# Redesigning the two-helix face of a minibinder against a DUF1697 domain

The target is the DUF1697 domain-containing protein from Microcella.

Target sequence: MPDPCVALLRAVNLGARNKVPQRPLAEALEAELGVPVRHYLQSGNVLVASGDPAAVGARVAASIRAQTGLEIPVIVRTLAELESLAASNPWPDVDPVRVHLAVWDERPDAAALAAVRATDWTGDEHVIDESSAWMRFADASRTAKLGAAVLERRLSVVATARNARTIAELVERLRALAT

Starting binder sequence: GDDDEEDKKIDIFFDIFVEYLKEHFPDVEDEEIIRDMFDDFTIENKVDLLTDDPEEIVKKFFEQQ

This is the structural model for those sequences.
């Protein structure tokens, strides 16, 4: 059986903008896919008990279009991928709300990656590769210079980010859903 | 329906949070960081998005910052 996976919605539920009601989305997807589907937080984390990542991503995007008319980017990670990402957190002892993981599917140019690595982020730190970045904010999220939006622009990718507490919770919830 | 009413309450709560956030920290621009900060605020303060008074709770939170 395919692994459990999470569909991460980019930049949803920003007040009235990009409004995607999470409970109706999860209910429609569960009926359509025939496997358990759950949601977590308004940031748009759709947990699917079993599915091929590409097929899940396409289905989630289509369901959002059907329900809302919106074109929302969707990035899917399997439980195994999320476990590996969570284990790779370079700052496991830092307050997890100050530590964010950004993910994207596109492969950025090597020059763009090098430029991000060479930039002075005013005390914000990162560990970045071709598909993800862990970010540690120097003080708090409210003073962050790094973030998914900045990485999108610098790398020319579609990205979304979650803090380390959310990532850990998603891992636990996906494990429970796998039963 | 009931889902629409709940969504409106959540939207109002979020909008008020963003208003106070921008008042105190006008340089915050990353929308996903703002969304994350709101989610963390609701978790840490055990906020009931459907029954708590958003102006009261959000104002109190930012006065402590």
């Amino acid at each position: 059986m395919p692994d459990p996976c999470v569909a991460l919605l980019r930049a949803v539920n920003l007040g009235a903008r990009n409004k995607v009601p999470q409970r109706p989305l999860a209910e429609a997807l569960e009926a359509e896919l025939g496997v358990p589907v759950r949601h977590y937080l308004q940031s748009g984390n759709v947990l699917v008990a079993s599915g091929d990542p590409a097929a899940v991503g396409a289905r989630v995007a289509a369901s959002i279009r059907a329900q809302t008319g919106l074109e929302i980017p969707v990035i899917v990670r399997t439980l195994a991928e999320l476990e590996s990402l969570a284990a790779s957190n370079p700052w496991p002892d830092v307050d997890p709300v100050r530590v964010h993981l950004a993910v994207w599917d596109e492969r950025p140019d090597a020059a763009a990656l090098a430029a991000v690595r060479a930039t002075d982020w005013t005390g914000d730190e990162h560990v970045i590769d071709e598909s993800s970045a862990w970010m540690r904010f120097a003080d708090a999220s409210r003073t962050a210079k790094l973030g998914a939006a900045v990485l999108e622009r610098r790398l020319s990718v579609v990205a979304t980010a979650r803090n380390a507490r959310t990532i850990a919770e998603l891992v636990e919830r996906l494990r429970a859903l796998a039963t | 329906g009931d889902d629409d009413e709940e969504d409106k309450k959540i939207d109002i709560f979020f909008d008020i949070f963003v208003e106070y956030l921008k008042e105190h920290f006008p340089d915050v621009e990353d929308e996903e960081i703002i969304r994350d900060m709101f989610d963390d605020f609701t978790i840490e303060n055990k906020v009931d998005l459907l029954t708590d008074d958003p102006e009261e709770i959000v104002k109190k939170f930012f006065e402590q910052q």

Every structure, contact and binding outcome below was computed, and none was measured in an experiment.

## Around the target's Leu14 and Ser43

The first mutant, made from the starting design as the reference, carried F14W, I33T and R35N. On the binder's first helix, Phe14 lay against the target's Leu14 and Gly15. On the second, Ile33 touched the target's Phe137 and Ser141, while Arg35 hydrogen-bonded to the backbone of Asn13 and covered Asn13, Gln42 and Ser43. Binding with these three replacements was predicted to worsen, and the reference stayed as it was. Trp14 kept both of its neighbors, but Thr33 moved to Ser141 and Arg142, and Asn35 held only Ser43 and the backbone of Val12. The smaller, more polar Thr33 probably gave up useful greasy contact with Phe137.

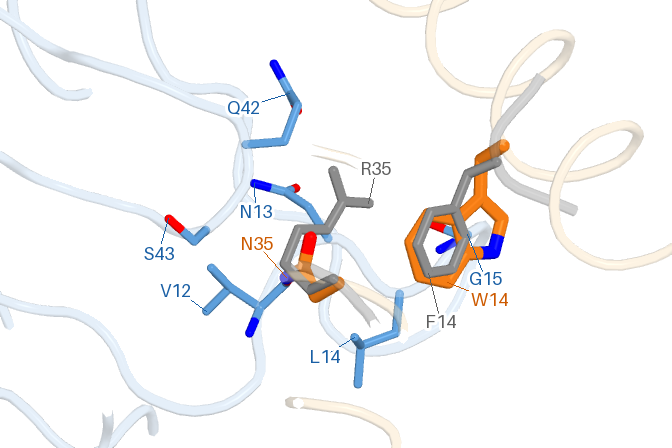
Close-up of F14W and R35N beside the target's Val12 to Gly15, Gln42 and Ser43, with the old side chains gray, the new ones orange and the target's residues blue. Throughout, dashed lines are the polar contacts of just the one model drawn; the description keeps to bonds found in a majority of the models.

The next mutant combined D11E, F25A and E44L. In the reference, Asp11 formed a salt bridge with the target's Lys19, Phe25 lay on Arg142, and Glu44, late in the second helix, paired with Arg165. Following these replacements, the target was predicted to be bound far worse than by the reference, which was kept. The model gave no trustworthy bound arrangement, so there were no new contacts to read. One likely contributor was Leu44, which has no charge to offer Arg165.

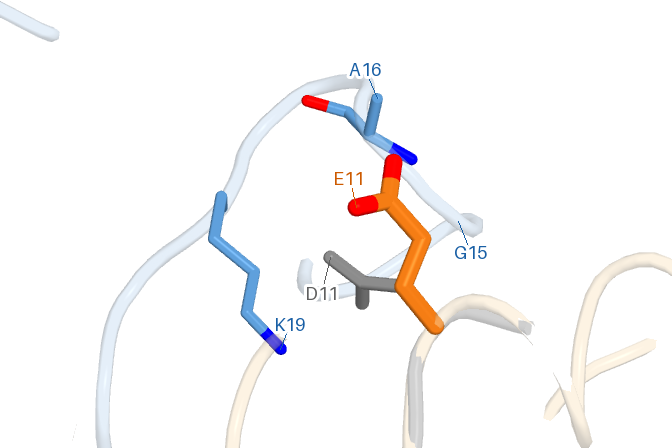
Close-up of D11E, laid onto the earlier design's pose, near the target's Gly15, Ala16 and Lys19.

R35F, E44N and Q65Y came next. Arg35 still covered Asn13, Gln42 and Ser43, Glu44 still paired with Arg165, and Gln65, at the binder's tail, only grazed the target's Arg142. In summary, for R35F, E44N and Q65Y and predicted binding to the target, the direction was steeply downward, and nothing was carried forward. Again the complex could not be placed reliably. Asn44, like Leu before it, lacks the negative charge that faced Arg165, which may have contributed.

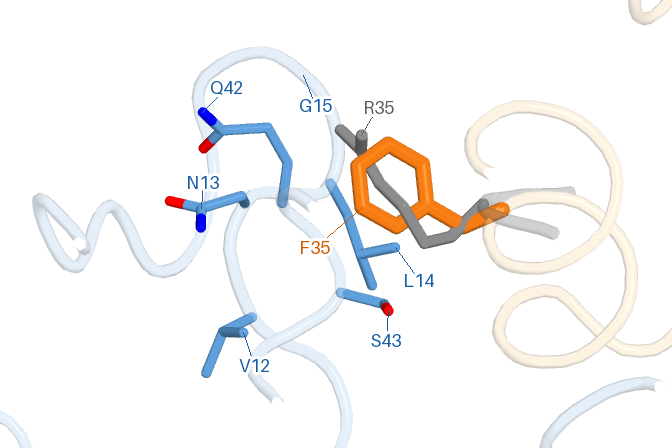
Close-up of R35F near the target's Val12 to Gly15, Gln42 and Ser43.

Another mutant placed R35F alongside D3E and F25M. Asp3, near the start of the first helix, made a salt bridge with the target's Arg23, and Phe25 covered Arg142. The D3E, F25M and R35F mutant was predicted to bind the target worse, so the reference was unchanged. Phe35 reached widely, touching Ala11, Leu14, Arg17, Gln42 and Ser43, but lost the bond to the Asn13 backbone. Glu3 touched Arg23 without the salt bridge, and Met25 stayed on Arg142. Ile33 and Met37 also let go of Ser141 and Arg142. Which replacement mattered most cannot be told, but broader contact at position 35 was not enough.

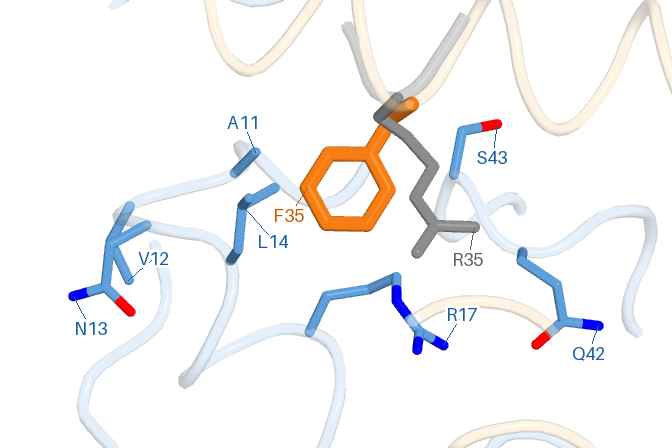
Close-up of R35F near the target's Ala11 to Leu14, Arg17, Gln42 and Ser43.

## Along the target's Thr160 to Asn163 strand

The following mutant held D11G, E32T and D36Q. Asp11 paired with Lys19. Glu32, in the second helix, hydrogen-bonded to Thr160 and to the backbone of Ala11 and Ala161, and made a salt bridge with Arg162. Asp36, one turn on, hydrogen-bonded to the target's His100 and Asn163. This mutant showed far weaker predicted binding to the target, and the reference remained. No dependable bound arrangement emerged. Thr32, short and uncharged, probably could not replace the acid's several bonds.

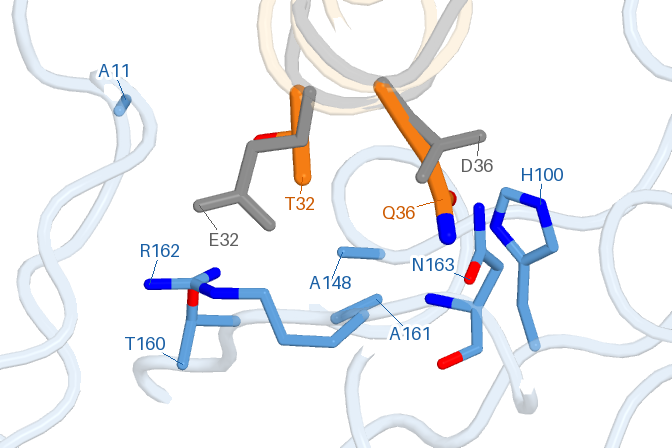
Close-up of E32T and D36Q, laid onto the earlier design's pose, near the target's Ala11, His100, Ala148 and Thr160 to Asn163.

The same two helix positions changed again in a mutant with F25Y, E32D and D36N. The old contacts were those just described, with Phe25 on Arg142. Computationally, the binder carrying these replacements bound favorably compared with the reference and took its place, so Tyr25, Asp32 and Asn36 were carried forward. Asp32 kept the hydrogen bonds and the salt bridge of Glu32. Asn36 bonded to the backbone of Ala161 instead of to His100 and Asn163, and Tyr25 added Ser141 to Arg142. Glu6 lost its salt bridge with Arg23. A plausible reading is that the strand accepts a shorter acid at 32 and an uncharged polar residue at 36, though the three changes were never separated.

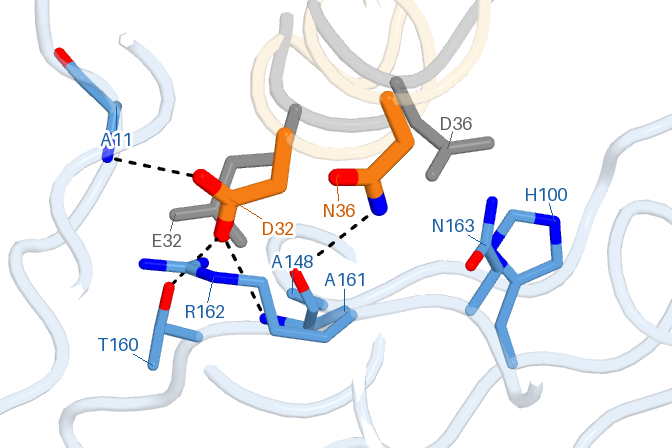
Close-up of E32D and D36N near the target's Ala11, His100, Ala148 and Thr160 to Asn163.

V28Q, R35D and D40S were then placed on the new reference. Val28, in the loop between the helices, just brushed Ser141. Arg35 bonded to the backbone of Asn13 and touched Gln42 and Ser43. Asp40 lay against Val97, hydrogen-bonded to Asn163 and paired with Arg165. Binding with these replacements was predicted to hold at about the same level, and the reference was retained. Gln28 bonded to the backbone of Ser141 and Ala144, Asp35 kept only Ser43, and Ser40 kept a hydrogen bond to Arg165. The new polar bonds at 28 may have offset losses elsewhere.

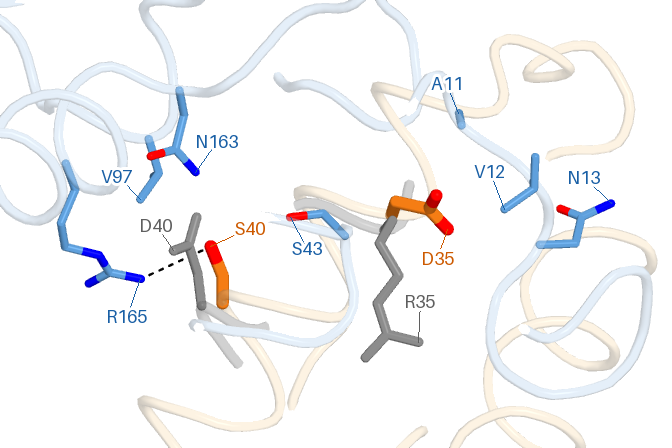
Close-up of R35D and D40S near the target's Ala11 to Asn13, Ser43, Val97, Asn163 and Arg165.

Three acids changed together in the D11T, D32A and E44A mutant. Asp11 paired with Lys19, Asp32 held Thr160, Arg162 and the backbone of Ala11 and Ala161, and Glu44 paired with Arg165. Following these replacements, the target was predicted to be bound far worse than by the reference, which stood. Thr11 still hydrogen-bonded to Lys19, but Ala32 scarcely met Ala148 and Ala161, and Ala44 made no lasting contact. Alanine offers neither charge nor side-chain hydrogen bonds, a likely handicap at 32 and 44.

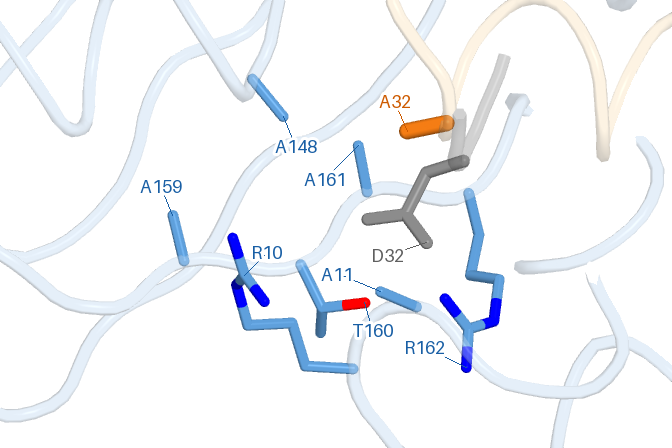
Close-up of D32A near the target's Arg10, Ala11, Ala148 and Ala159 to Arg162.

## Outward to the target's Arg142 and Arg165

H24Q, D27E and E44Y were tested next. His24 made no steady contact, Asp27 grazed Arg142, and Glu44 paired with Arg165. In summary, for H24Q, D27E and E44Y and predicted binding to the target, the direction was again steeply downward, and the reference was kept. Glu27 gained a salt bridge with the target's Lys145, and Tyr44 lay against Val97 and Arg165, while Asp32 lost its salt bridge with Arg162. Tyr44 touched Arg165 but could not neutralize its charge, which may explain part of the loss.

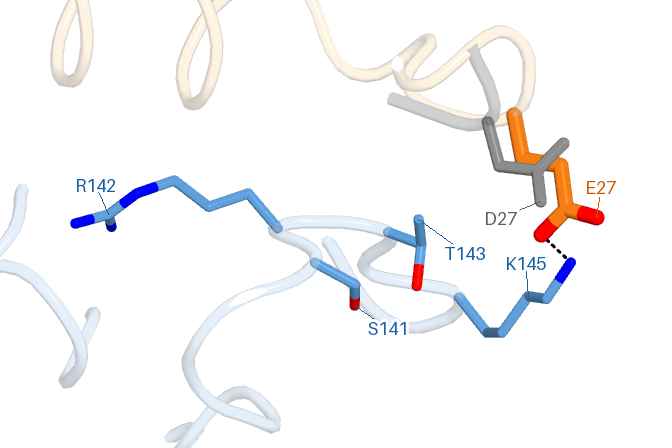
Close-up of D27E near the target's Ser141 to Thr143 and Lys145.

The next mutant carried K9M, E23K and R35M. Lys9 and Glu23, both in the first helix, had no steady contact with the target; Arg35 bonded to the backbone of Asn13 and touched Gln42 and Ser43. The K9M, E23K and R35M mutant was predicted to bind the target better. It became the reference, and all three changes were kept. Met35 lay across Asn13, Leu14, Gln42 and Ser43, while Met9 and Lys23 remained without contacts. Asp32 lost its bond to the Ala11 backbone and its salt bridge with Arg162. A flexible, uncharged chain probably suits the ground around Leu14, although the other two changes may also have helped.

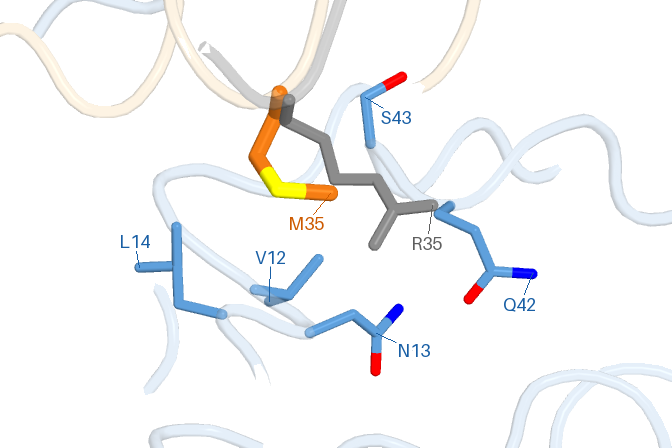
Close-up of R35M near the target's Val12 to Leu14, Gln42 and Ser43.

D30E, E31Q and E44R followed. Asp30, in the loop, bonded to the backbone of Ala148 and Ala149; Glu31 touched Leu14 and paired with the target's Arg17; Glu44 paired with Arg165. This mutant showed reduced predicted binding to the target, and the reference was unchanged. Glu30 kept its bonds and added one to the Val150 backbone. Gln31 exchanged the salt bridge for a hydrogen bond to Asn18, and Arg44 had no steady contact. Arginine at 44 probably met repulsion from Arg165, since both are positively charged.

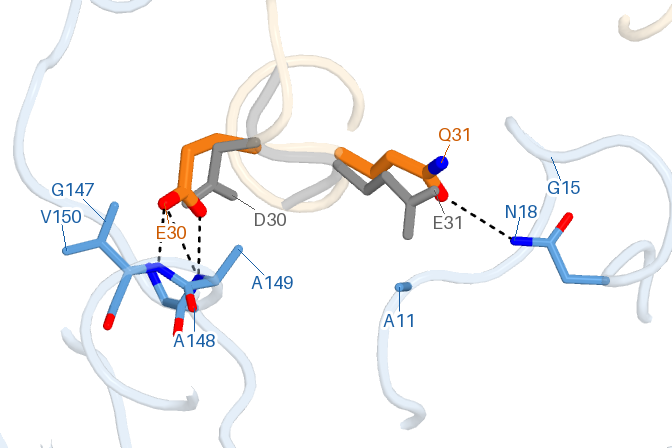
Close-up of D30E and E31Q near the target's Ala11, Gly15, Asn18 and Gly147 to Val150.

## From the target's Arg23 across both helices

A mutant with D3E, I10Q and L21K altered only the first helix. Asp3 paired with Arg23, Ile10 touched Gln42, and Leu21 brushed Arg142. Computationally, the binder carrying these replacements bound unfavorably compared with the reference, so none was adopted. Glu3 kept the salt bridge, Gln10 added a hydrogen bond to Gln42, and Lys21 had no steady contact. These contacts do not explain the decline.

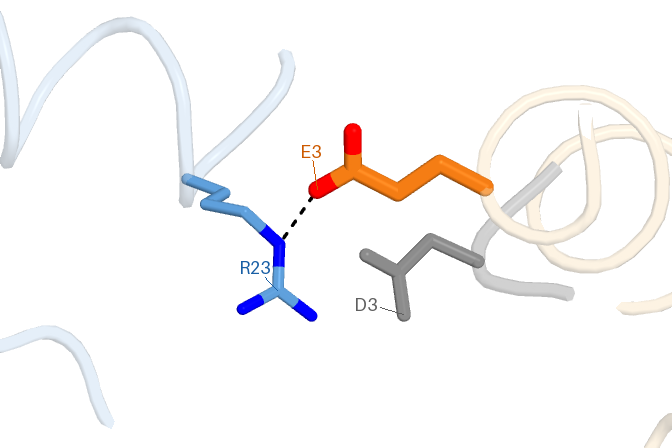
Close-up of D3E near the target's Arg23.

F14K, N36L and D39E spanned both helices. Phe14 lay on Leu14 and Gly15. Asn36 touched His100 and Arg162 and bonded to the backbone of Ala161 and Asn163. Asp39 bonded to Ser43 and to the backbone of Gln42 and Ser43. Binding with these replacements was predicted to worsen greatly, and the reference was retained. Glu39 preserved every contact of Asp39, Lys14 shifted to Asn13, and Leu36 kept only Arg162. Leucine's side chain cannot hydrogen-bond, which probably hurt beside this polar strand.

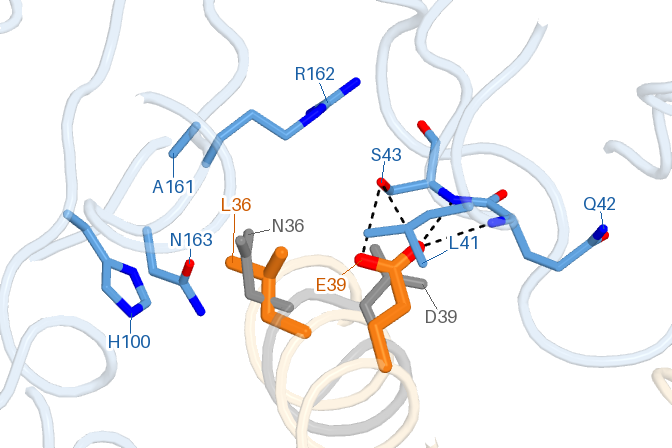
Close-up of N36L and D39E near the target's Leu41 to Ser43, His100 and Ala161 to Asn163.

V28L, M35G and D40R came next. Val28 lay on Arg142, Met35 covered Asn13, Leu14, Gln42 and Ser43, and Asp40 paired with Arg165, bonded to Asn163 and touched Val97. Following these replacements, the target was predicted to be bound far worse than by the reference, which stayed in place. Leu28 and Gly35 lost all steady contact, and Arg40 kept only Val97. Placing a positive residue near Arg165 was likely one cause.

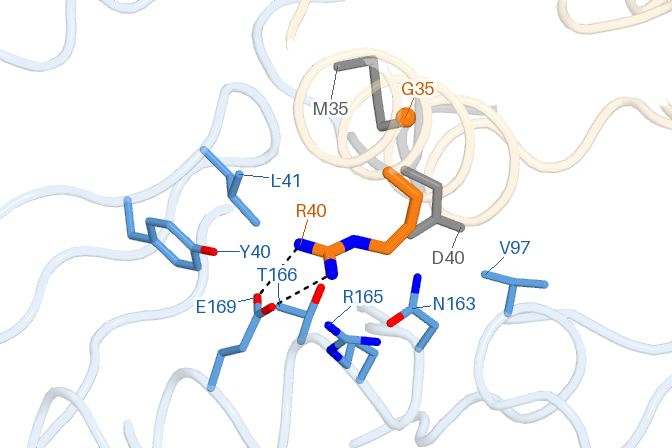
Close-up of M35G and D40R near the target's Tyr40, Leu41, Val97, Asn163, Arg165, Thr166 and Glu169.

Y25F, T42L and E44D were made on the same reference. Tyr25 hydrogen-bonded to Arg142 and lay against it, Thr42 grazed Leu41, and Glu44 paired with Arg165. In summary, for Y25F, T42L and E44D and predicted binding to the target, the direction was upward, and all three changes entered the reference. Phe25 kept its place on Arg142 without the hydrogen bond, while Gln65 gained one to the same residue. Leu42 grazed Gln42, and Asp44 kept the salt bridge. The shorter acid evidently still supplied the charge in the model, but the gain cannot be assigned to one change.

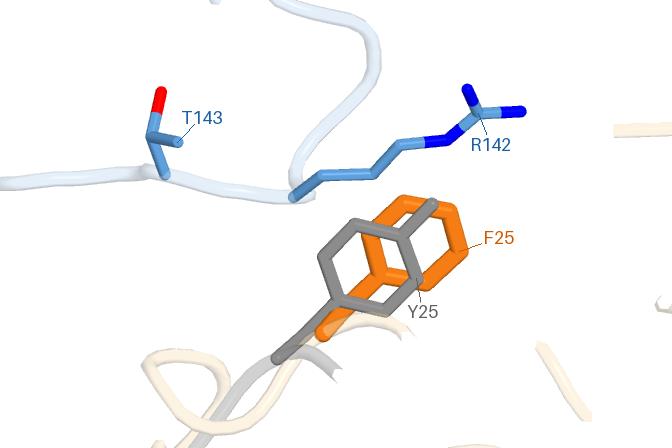
Close-up of Y25F near the target's Arg142 and Thr143.

That last mutant was the best overall, predicted to bind far better than the starting design. It differed from the start by K9M, E23K, E32D, R35M, D36N, T42L and E44D.

Final binder sequence: GDDDEEDKMIDIFFDIFVEYLKKHFPDVEDEDIIMNMFDDFLIDNKVDLLTDDPEEIVKKFFEQQ

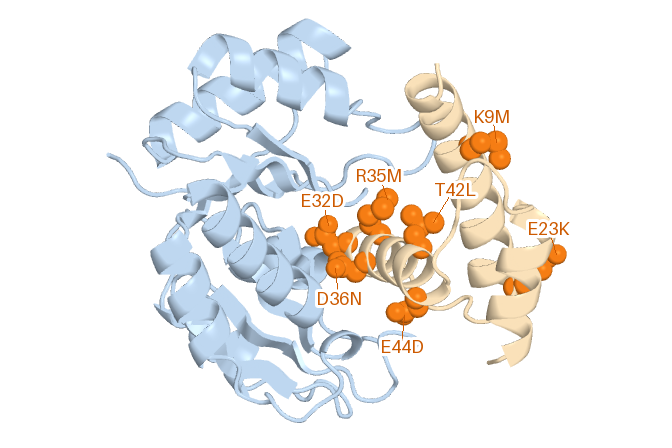
The whole final complex, with the target pale blue, the binder pale orange and the side chains that differ from the start shown as orange spheres.

## What this target wants from a binder

The predictions favor acids facing the target's basic residues. Position 44 is the steadiest case: Glu and Asp both paired with Arg165, while Leu, Asn, Ala, Tyr and Arg all appeared in weaker mutants, though always with other changes. Position 32 also favors an acid, and Asp served well against Thr160 and the Ala161 backbone where Thr and Ala accompanied large losses. Asp is the safer choice at 3, facing Arg23, and at 11, facing Lys19. At 40, Asp pairs with Arg165; Ser was tolerated in one combination, but Arg is best avoided.

Position 36 favors Asn, which can hydrogen-bond along the strand; Gln and Leu both came with large losses. Position 35 favors Met across Asn13, Leu14, Gln42 and Ser43. Asp there held level in one mutant, while Asn, Phe and Gly sat in weaker ones.

Aromatic residues suit position 25, over Arg142, and Phe suits position 14, beside Leu14 and Gly15. Ile33 is worth keeping near Phe137. Above all, the predictions advise against stripping the acids that face Arg165 and Thr160, or putting positive charge beside Arg165. Because replacements were always made in threes, each of these preferences remains an inference worth testing alone.